# Designing an antibody against Faa4p

The target is the long chain fatty acid-CoA synthetase Faa4p from Mycobacteriaceae.

Target sequence: MPTQSARTVSAQPVRSGRSIRRVVPGLTAGQCFEIEVRPEVTGWAIRIPEIGAVAHASRRAAVEIMARKYIAARTGIPLGYITVIVRD

Starting antibody Fv, with heavy (HC) and light (LC) chains each numbered sequentially: VH: EVQLQQSGAELVKPGASVKLSCKASGYSFTNSYFHWVKQRPGQGLEWIGLIIASNGNTYYNEKFKTRATLTVDKSSSTAYMQLSSLTSEDSAVYYCARSYVSSDNEPYTVWGTGTTVTVSS VL: QIVLTQSPALMAASPGEKVTITCSVSSSVDSELLHWYQQKSETSPKPWIYGASTLASGVPIRFSGSGSGTSYSLTISSLEAEDAATYYCQQLQSSPITFGGGTKLEIK

Computed backbone of the complex, before any changes:
């Protein structure tokens, strides 16, 4: 099982280029999960190491929202508090 | 398998505070998402808040935010809820519940047996 | 906040009958974020159905869940005496997390 801890997003916007974290407008800083994204024949596999789970999306543009929904369903963190960051 | 052992019944006076505990035993305390839920006698379930065991971050129902404090102690694998300024409306059973993902990618939630709090009128 | 209205609040049925319990949601919820719990008298709630339709481990196959958007249901195809309990729906879409008021199911 993955043992990585989720991290909170910084409260201040990062403008110096020293941080890769992105603040989405309208979202409260909350629990941040790293995800790994891999193409499949019919979509995208989304690995979520911190919770030891795998989710799927049909389109790359839906990866982040599908990951957030999957995390919310399994952790109980309300959807609006969840952010995800694609791991290199 | 995680087991949740909640602290014993509390009898308290109005205006006091109570600190309830929820001790997890099992393999992975830090991969845990602890909820606290209130149930008055004969009533439904009311969510108080959530604490993330790995980093201590908390999210509250606004109804409870000024009076409830959720904490964790990783060294003892224990989650806590302190509730202050108690009134008779706080007389209830309080549950802790732990959410996590099993090795089979299945969501899983374990509820404790509850702690009865009685606020004397 | 999202309000979940369960119907009926109380019902009684005989063994072998089909039972359907509904959960009406005040605004649309993704079905993955709608869960059901069973609570028997004097005990804590137990996970019962995840994501509107997935049975929790150990739940008898006579139970099923369905729905999307604002309308969800829990069905027992052939009631057994051990199914007497209160059933709660729960949404995880938005804060605060909310539960339905419960449906108490009794055996005639």
């Amino acid at each position: 099982m993955p043992t990585q801890s989720a991290r909170t997003v910084s409260a201040q916007p990062v403008r110096s280029g020293r941080s890769i974290r992105r603040v989405v407008p309208g979202l409260t800083a909350g629990q941040c999960f790293e995800i790994e994204v891999r193409p499949e024949v019919t979509g995208w596999a989304i690995r979520i190491p911190e919770i030891g789970a795998v989710a799927h999306a049909s389109r790359r543009a839906a990866v982040e929202i599908m990951a957030r929904k999957y995390i919310a369903a399994r952790t109980g963190i309300p959807l609006g508090y969840i952010t995800v960051i694609v791991r290199d | 398998e995680v087991q949740l052992q909640q602290s014993g019944a509390e009898l308290v006076k109005p205006g006091a505070s109570v600190k309830l505990s929820c001790k997890a035993s099992g393999y992975s305390f830090t991969n845990s998402y602890f909820h606290w839920v209130k149930q008055r006698p004969g009533q439904g379930l009311e969510w108080i808040g959530l604490i993330i065991a790995s980093n201590g971050n908390t999210y509250y129902n606004e109804k409870f935010k000024t009076r409830a404090t959720l904490t964790v102690d990783k060294s003892s694998s224990t989650a806590y809820m302190q509730l202050s300024s108690l009134t008779s409306e706080d007389s209830a059973v309080y549950y802790c519940a732990r959410s996590y993902v099993s090795s089979d990618n299945e969501p899983y939630t374990v509820w404790g047996t509850g702690t009865t709090v009685t606020v004397s009128s | 906040q999202i309000v979940l209205t369960q119907s009926p609040a109380l019902m009684a049925a005989s063994p072998g009958e089909k039972v359907t319990i509904t959960c009406s949601v005040s605004s649309s919820v993704d079905s993955e974020l709608l869960h059901w719990y069973q609570q028997k008298s004097e005990t804590s709630p137990k996970p019962w159905i995840y994501g509107a339709s997935t049975l929790a481990s150990g739940v008898p196959i006579r139970f099923s869940g369905s729905g999307s958007g604002t309308s969800y249901s829990l069905t027992i195809s052939s009631l057994e005496a051990e199914d007497a309990a209160t059933y709660y729906c729960q949404q995880l879409q938005s804060s605060p997390i909310t539960f339905g008021g419960g449906t108490k199911l009794e055996i005639k």

None of these antibodies has been made or assayed, so all structures and binding effects are predictions.

## 1. LC Ser95Leu

What happens when leucine replaces this CDR-L3 serine? Predicted binding is far weaker, and the starting design remains the baseline. The serine lies against target Pro78 and hydrogen-bonds to target Tyr81. Leucine is bulkier and nonpolar, which may suit this spot poorly, but the model finds no reliable binding mode to confirm that.

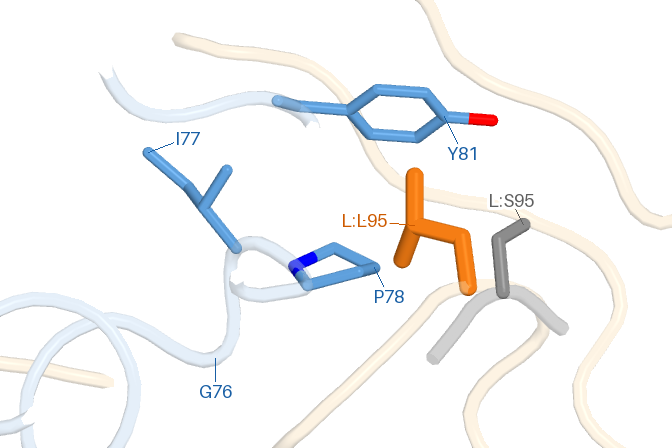
LC Ser95Leu overlaid on the baseline pose near target Gly76, Ile77, Pro78 and Tyr81, with the old side chain gray, the new orange and the target blue. The close-ups each come from a single predicted structure, whose polar contacts are dashed; some don't hold up in repeat predictions, and the text doesn't count them.

## 2. HC Asn55Ser/Ser99Ile and LC Asp30Asn

How do these three loop mutations fare together? They are predicted to impair binding severely and are dropped. In the baseline, HC Asn55 hydrogen-bonds to target Gln31, HC Ser99 touches target Thr75, and LC Asp30 forms a salt bridge with target Lys69. Losing that charge could matter, but the variant's placement is uncertain and no mutation can be singled out.

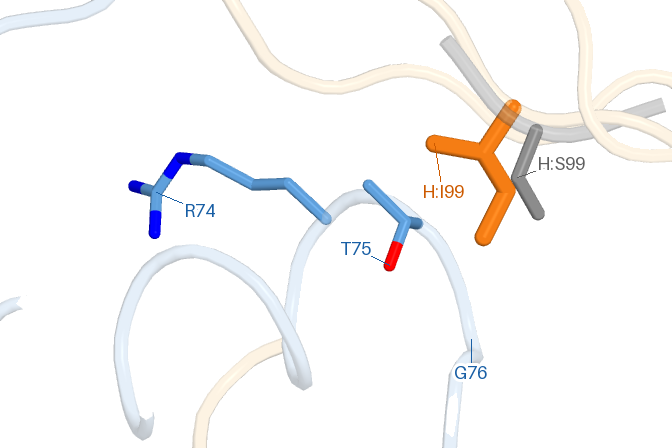
HC Ser99Ile overlaid on the baseline pose near target Arg74, Thr75 and Gly76.

## 3. HC Tyr33Met/Ser54Tyr/Tyr59Trp

What if the aromatics of CDR-H1 and CDR-H2 are rearranged? Predicted binding is much weaker, so the baseline stays. HC Tyr33 originally covers target Ile51, Thr75 and Ile77, while HC Tyr59 meets target Tyr81 and the Gln31 backbone; HC Ser54 has no lasting contact. Altering the tyrosines may spoil their fit, though no dependable complex emerges.

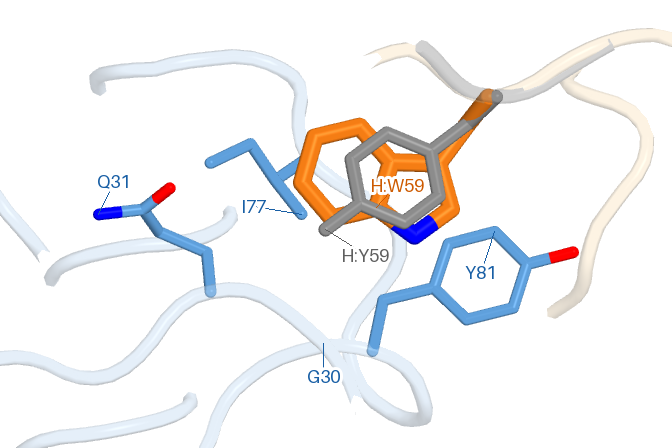
HC Tyr59Trp overlaid on the baseline pose near target Gly30, Gln31, Ile77 and Tyr81.

## 4. HC Asn105Asp and LC Glu32Met

What comes of adding an acid to CDR-H3 and removing one from CDR-L1? The pair is predicted to improve binding and becomes the baseline. HC residue 105 trades contacts with target Ala53, Val54 and Tyr70 for a backbone hydrogen bond to target Arg74. LC Met32 rests on target Lys69 and Tyr70, where glutamate only grazed the helix.

Elsewhere, LC Gln93 gains a backbone hydrogen bond with target Leu79, and HC Tyr33 leaves target Ile51. Methionine's flexible, nonpolar chain plausibly suits the helix, but either mutation could be responsible.

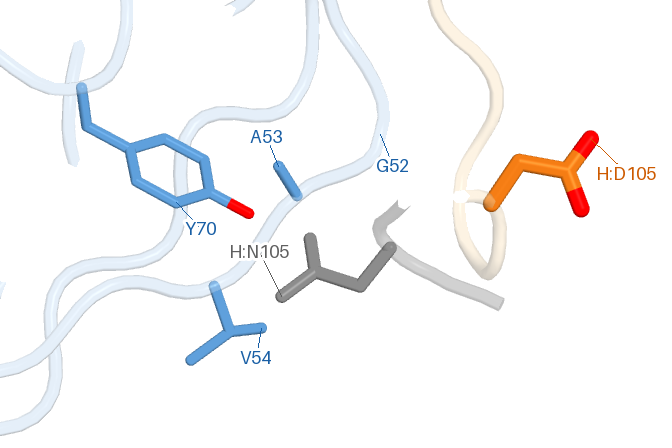
HC Asn105Asp with target Gly52, Ala53, Val54 and Tyr70.

## 5. HC Ser99Tyr

How does a large ring do in place of this CDR-H3 serine? Predicted binding is stronger, and the mutation is kept. Serine touches only target Thr75, whereas tyrosine also reaches target Gly76. Glycine leaves its backbone accessible, probably offering the ring a surface to lie on.

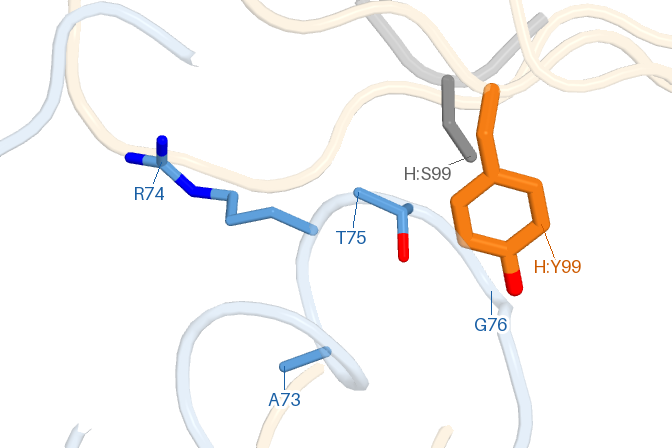
HC Ser99Tyr with target Ala73, Arg74, Thr75 and Gly76.

## 6. HC Asp104Glu

Does lengthening this CDR-H3 acid matter? It is predicted to be neutral and is not adopted. Aspartate merely brushes target Arg74 and glutamate makes no persistent contact, so little seems to be at stake.

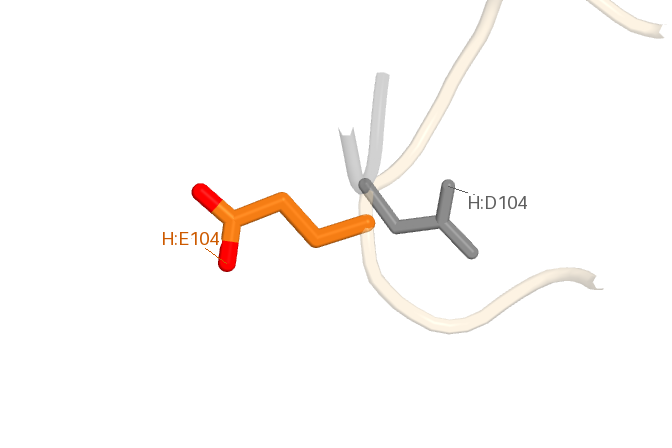
HC Asp104Glu, with no target residue close enough to draw.

## 7. LC Asp30Glu/Leu92Val/Ser95Glu

What do three light-chain mutations do at once? Predicted binding hardly changes, and the baseline stands. LC Glu30 preserves the salt bridge to target Lys69. LC Val92 still touches target Gly76, though without the backbone bond to target Leu79. LC Glu95 retains serine's contacts with target Pro78 and Tyr81, hydrogen bond included, suggesting that leucine's trouble there was more than size.

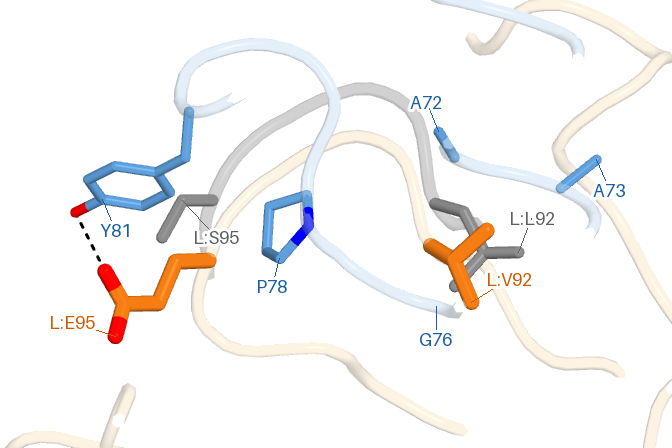
LC Leu92Val/Ser95Glu with target Ala72, Ala73, Gly76, Pro78 and Tyr81.

## 8. HC Ser28Thr/Thr109Ile and LC Val29Ile

And if three loop side chains each grow a little? The combination is predicted to be beneficial and becomes the baseline. None has a stable target contact before or after, and LC Leu92 even loses its contacts with target Gly76 and Leu79. The contacts do not explain this gain.

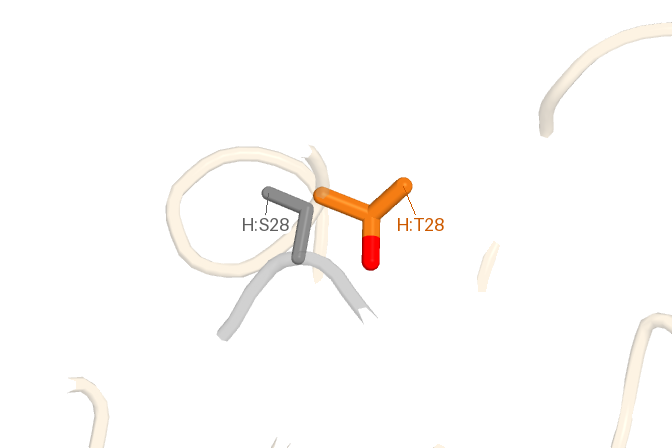
HC Ser28Thr, with no target residue close enough to draw.

## 9. HC Tyr33His

What does a smaller, more polar ring do in CDR-H1? It is predicted to impair binding, so tyrosine stays. Histidine still touches target Thr75 and Ile77 and adds a hydrogen bond to the former's backbone, while CDR-H3 gains backbone bonds to target Arg74.

However, HC His35 switches its hydrogen bond from target Thr75 to Gly76, HC Leu50 leaves target Ile77, and HC Val101 leaves target Arg74. The lost packing may outweigh the new hydrogen bonds, which must compete with water.

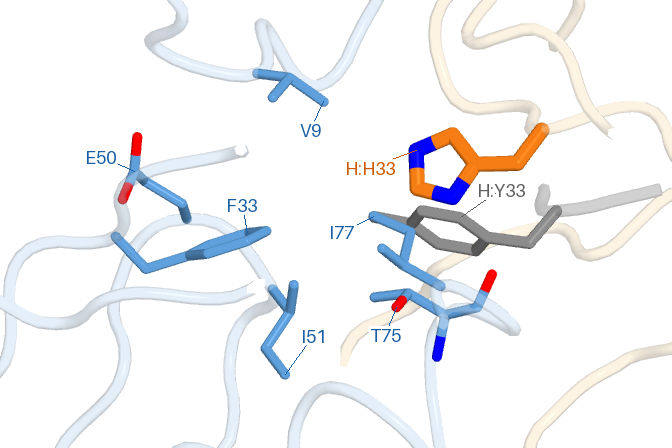
HC Tyr33His with target residues including Ile51, Thr75 and Ile77.

## 10. HC Tyr99Ser

What if serine returns here on the current baseline? Predicted binding is weaker, and tyrosine is retained. The ring spans target Arg74, Thr75 and Gly76, while serine reaches only the threonine, hydrogen-bonding to its backbone. As in design 5, broad coverage appears to be what counts.

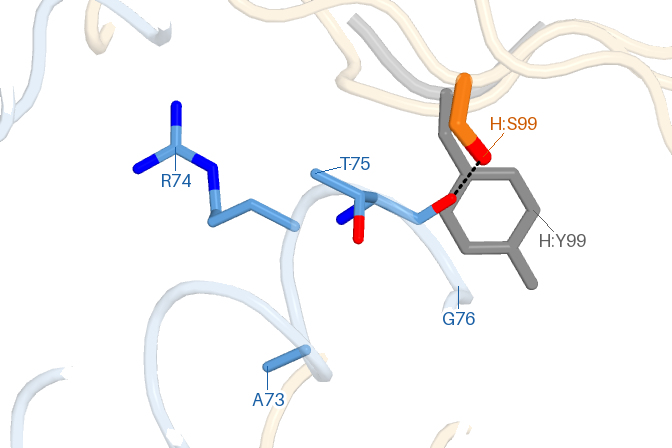
HC Tyr99Ser with target Ala73, Arg74, Thr75 and Gly76.

## 11. HC Tyr33Asn/Asn55Glu and LC Leu33Tyr

What follows when one chain loses a ring and gains an acid, and the other gains a ring? The design is predicted to be strongly deleterious and is discarded. It alters HC Tyr33 on target Thr75 and Ile77, HC Asn55 at target Gln31, and LC Leu33 on target Ala72 and Ala73. Lost packing or crowding at the alanines could contribute, but without a trustworthy modelled complex the cause stays open.

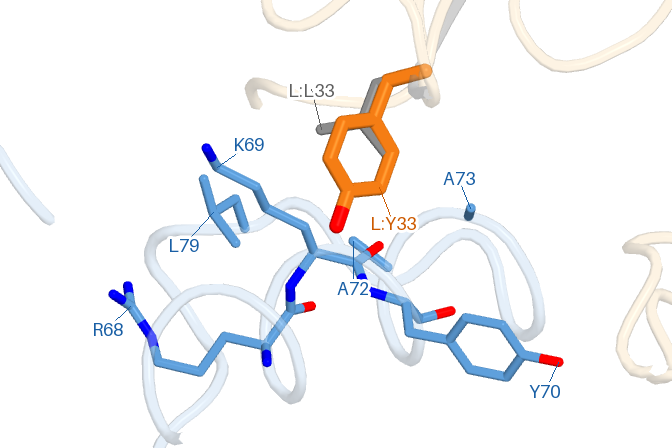
LC Leu33Tyr overlaid on the baseline pose near target residues including Lys69, Ala72, Ala73 and Leu79.

## 12. HC Asn55Lys

How is a positive charge received in CDR-H2? Predicted binding is about the same, so asparagine remains. Lysine keeps the hydrogen bond to target Gln31 and adds a salt bridge with target Glu50. The cost of desolvating the charges and restraining a flexible chain may cancel that attraction.

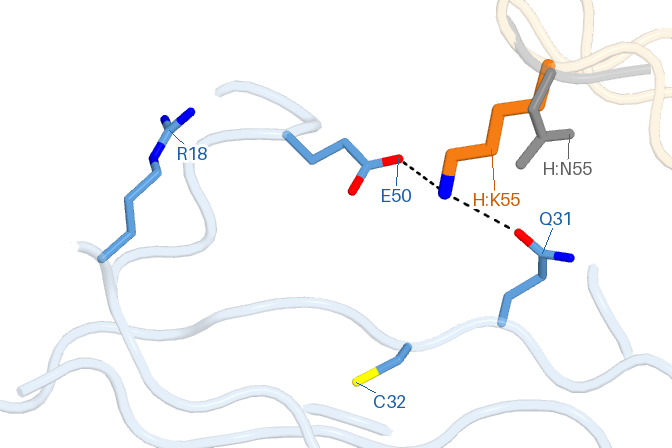
HC Asn55Lys with target Arg18, Gln31, Cys32 and Glu50.

## 13. HC Phe34Met/Asp104Glu

What if the longer CDR-H3 acid comes with a CDR-H1 methionine? The pair is predicted to be neutral and is set aside. Neither position steadily engages the target in either form, which fits the result.

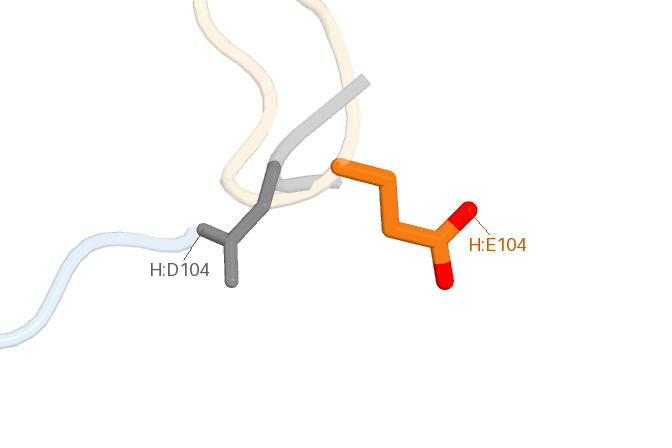
HC Asp104Glu, with no target residue within drawing range.

## 14. HC Ile52Ala/Tyr99Asn/Ile109Val

What is the effect of shrinking three side chains? It is predicted to be deleterious, and the baseline holds. HC Ile52 lies against target Gln31 and Ile77, but alanine only skims the glutamine. HC Asn99 touches target Thr75 and bonds to the Arg74 backbone, yet misses Gly76. HC residue 109 stays out of contact. Reduced packing is a likely cause despite new light-chain hydrogen bonds, though the mutations' shares are unknown.

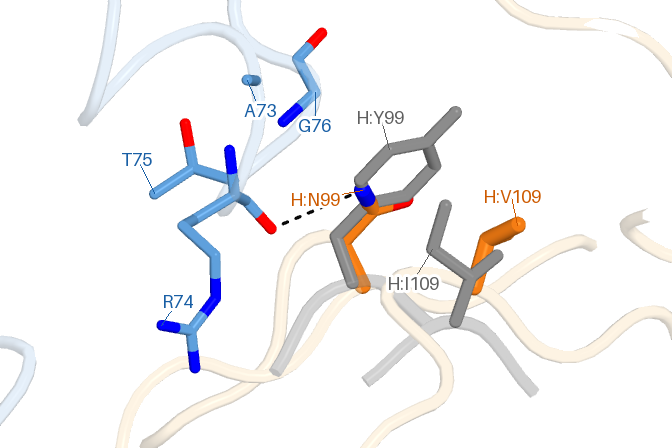
HC Tyr99Asn/Ile109Val with target Ala73, Arg74, Thr75 and Gly76.

## 15. HC Asn31Lys/Phe34Met/Asp104Glu

Does adding a CDR-H1 lysine to the mutations of design 13 make a difference? Predicted binding stays level with the baseline, which is kept. None of these positions holds a target contact before or after, so the new charge apparently finds no partner.

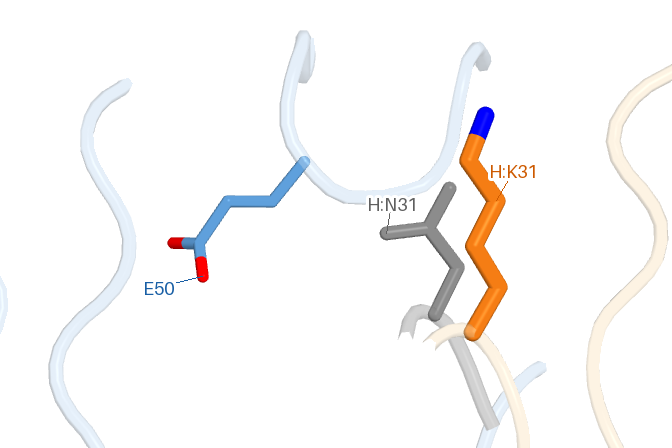
HC Asn31Lys with target Glu50.

## 16. HC Tyr33Arg/His35Asn

What happens when two CDR-H1 rings give way to polar chains? Predicted binding is far weaker, and neither mutation is kept. Arginine still lies on target Thr75 and Ile77, but HC Asn35 loses histidine's hydrogen bond to the target Thr75 backbone and scarcely reaches Gly76. The antibody shifts, gaining light-chain contacts while HC Val101 leaves target Arg74. The original pair may together set the antibody's position.

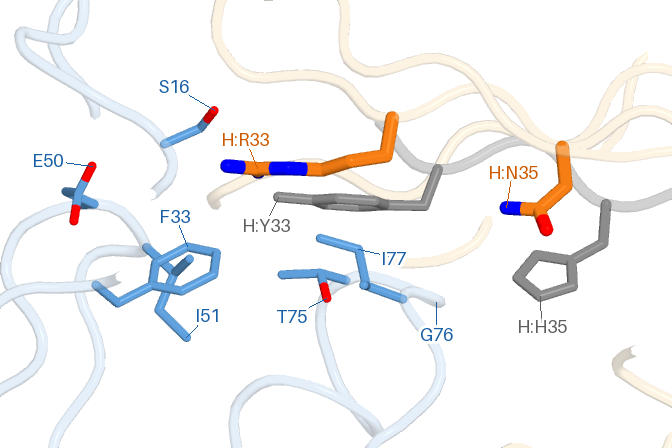
HC Tyr33Arg/His35Asn with target residues including Thr75, Gly76 and Ile77.

## 17. HC Tyr100Trp and LC Ile97Tyr

How do larger aromatic residues fare in both CDR3 loops? They are predicted to be neutral and are not carried forward. HC Trp100 newly reaches target Ile51. LC Tyr97 keeps the contact with target Pro78 and adds hydrogen bonds to the backbone of target Gly76 and Ile77.

The antibody also moves: HC Tyr59 gains target Ile77 and Pro78, but LC Gln93 loses its bond to target Leu79 and LC Ser95 leaves target Tyr81. Gains and losses seem to balance.

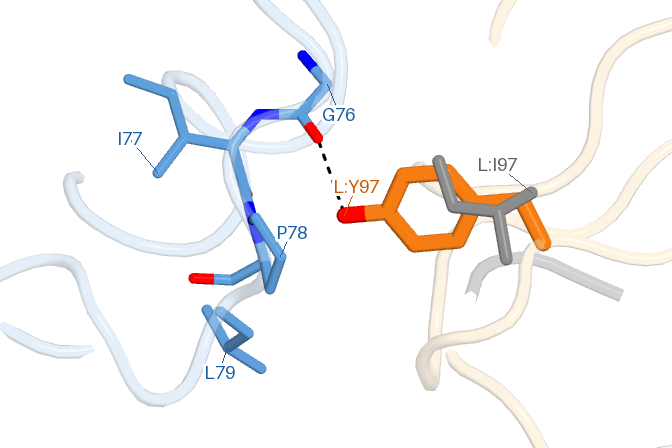
LC Ile97Tyr with target Gly76, Ile77, Pro78 and Leu79.

## The resulting antibody

Design 8 is the best overall, carrying HC Ser28Thr/Ser99Tyr/Asn105Asp/Thr109Ile and LC Val29Ile/Glu32Met. Its predicted binding is far stronger than the starting design's, with moderate confidence in the modelled interface.

Final sequence: VH: EVQLQQSGAELVKPGASVKLSCKASGYTFTNSYFHWVKQRPGQGLEWIGLIIASNGNTYYNEKFKTRATLTVDKSSSTAYMQLSSLTSEDSAVYYCARYYVSSDDEPYIVWGTGTTVTVSS VL: QIVLTQSPALMAASPGEKVTITCSVSSSIDSMLLHWYQQKSETSPKPWIYGASTLASGVPIRFSGSGSGTSYSLTISSLEAEDAATYYCQQLQSSPITFGGGTKLEIK

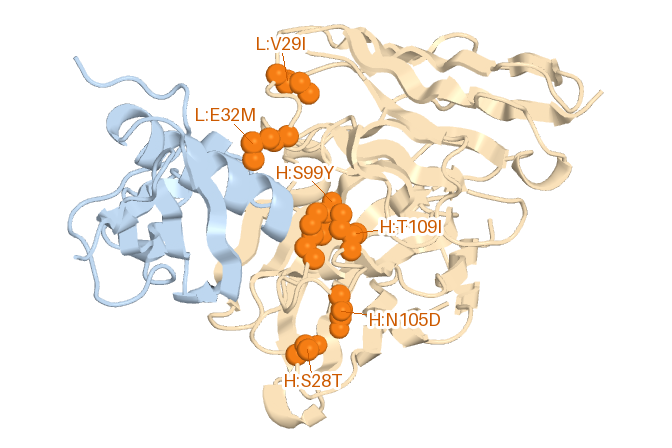
The final complex, with the target pale blue, the antibody pale orange and the mutated side chains as orange spheres.

## What does Faa4p want from a binder?

The predictions favor broad packing over target Arg74 to Ile77, where a helix runs into a loop. The clearest preferences are HC Tyr99 over serine and HC Tyr33 over histidine. Around them, HC His35 bonds to the target backbone, and HC Leu50, Ile52 and Val101 supply nonpolar contacts.

Along the helix, the favored design places an acid at LC 30 against target Lys69, with nonpolar LC Met32 and Leu33 alongside, though none is tested alone. HC Asn55 and Tyr59 offer hydrogen bonds to target Gln31, and the LC Gln93 backbone pairs with target Leu79. Near target Pro78 and Tyr81, LC 95 appears to need a polar side chain.

The predictions argue against leucine at LC 95, replacing HC Tyr33 and His35 together, and shrinking the central tyrosines, even when the smaller residue adds a hydrogen bond.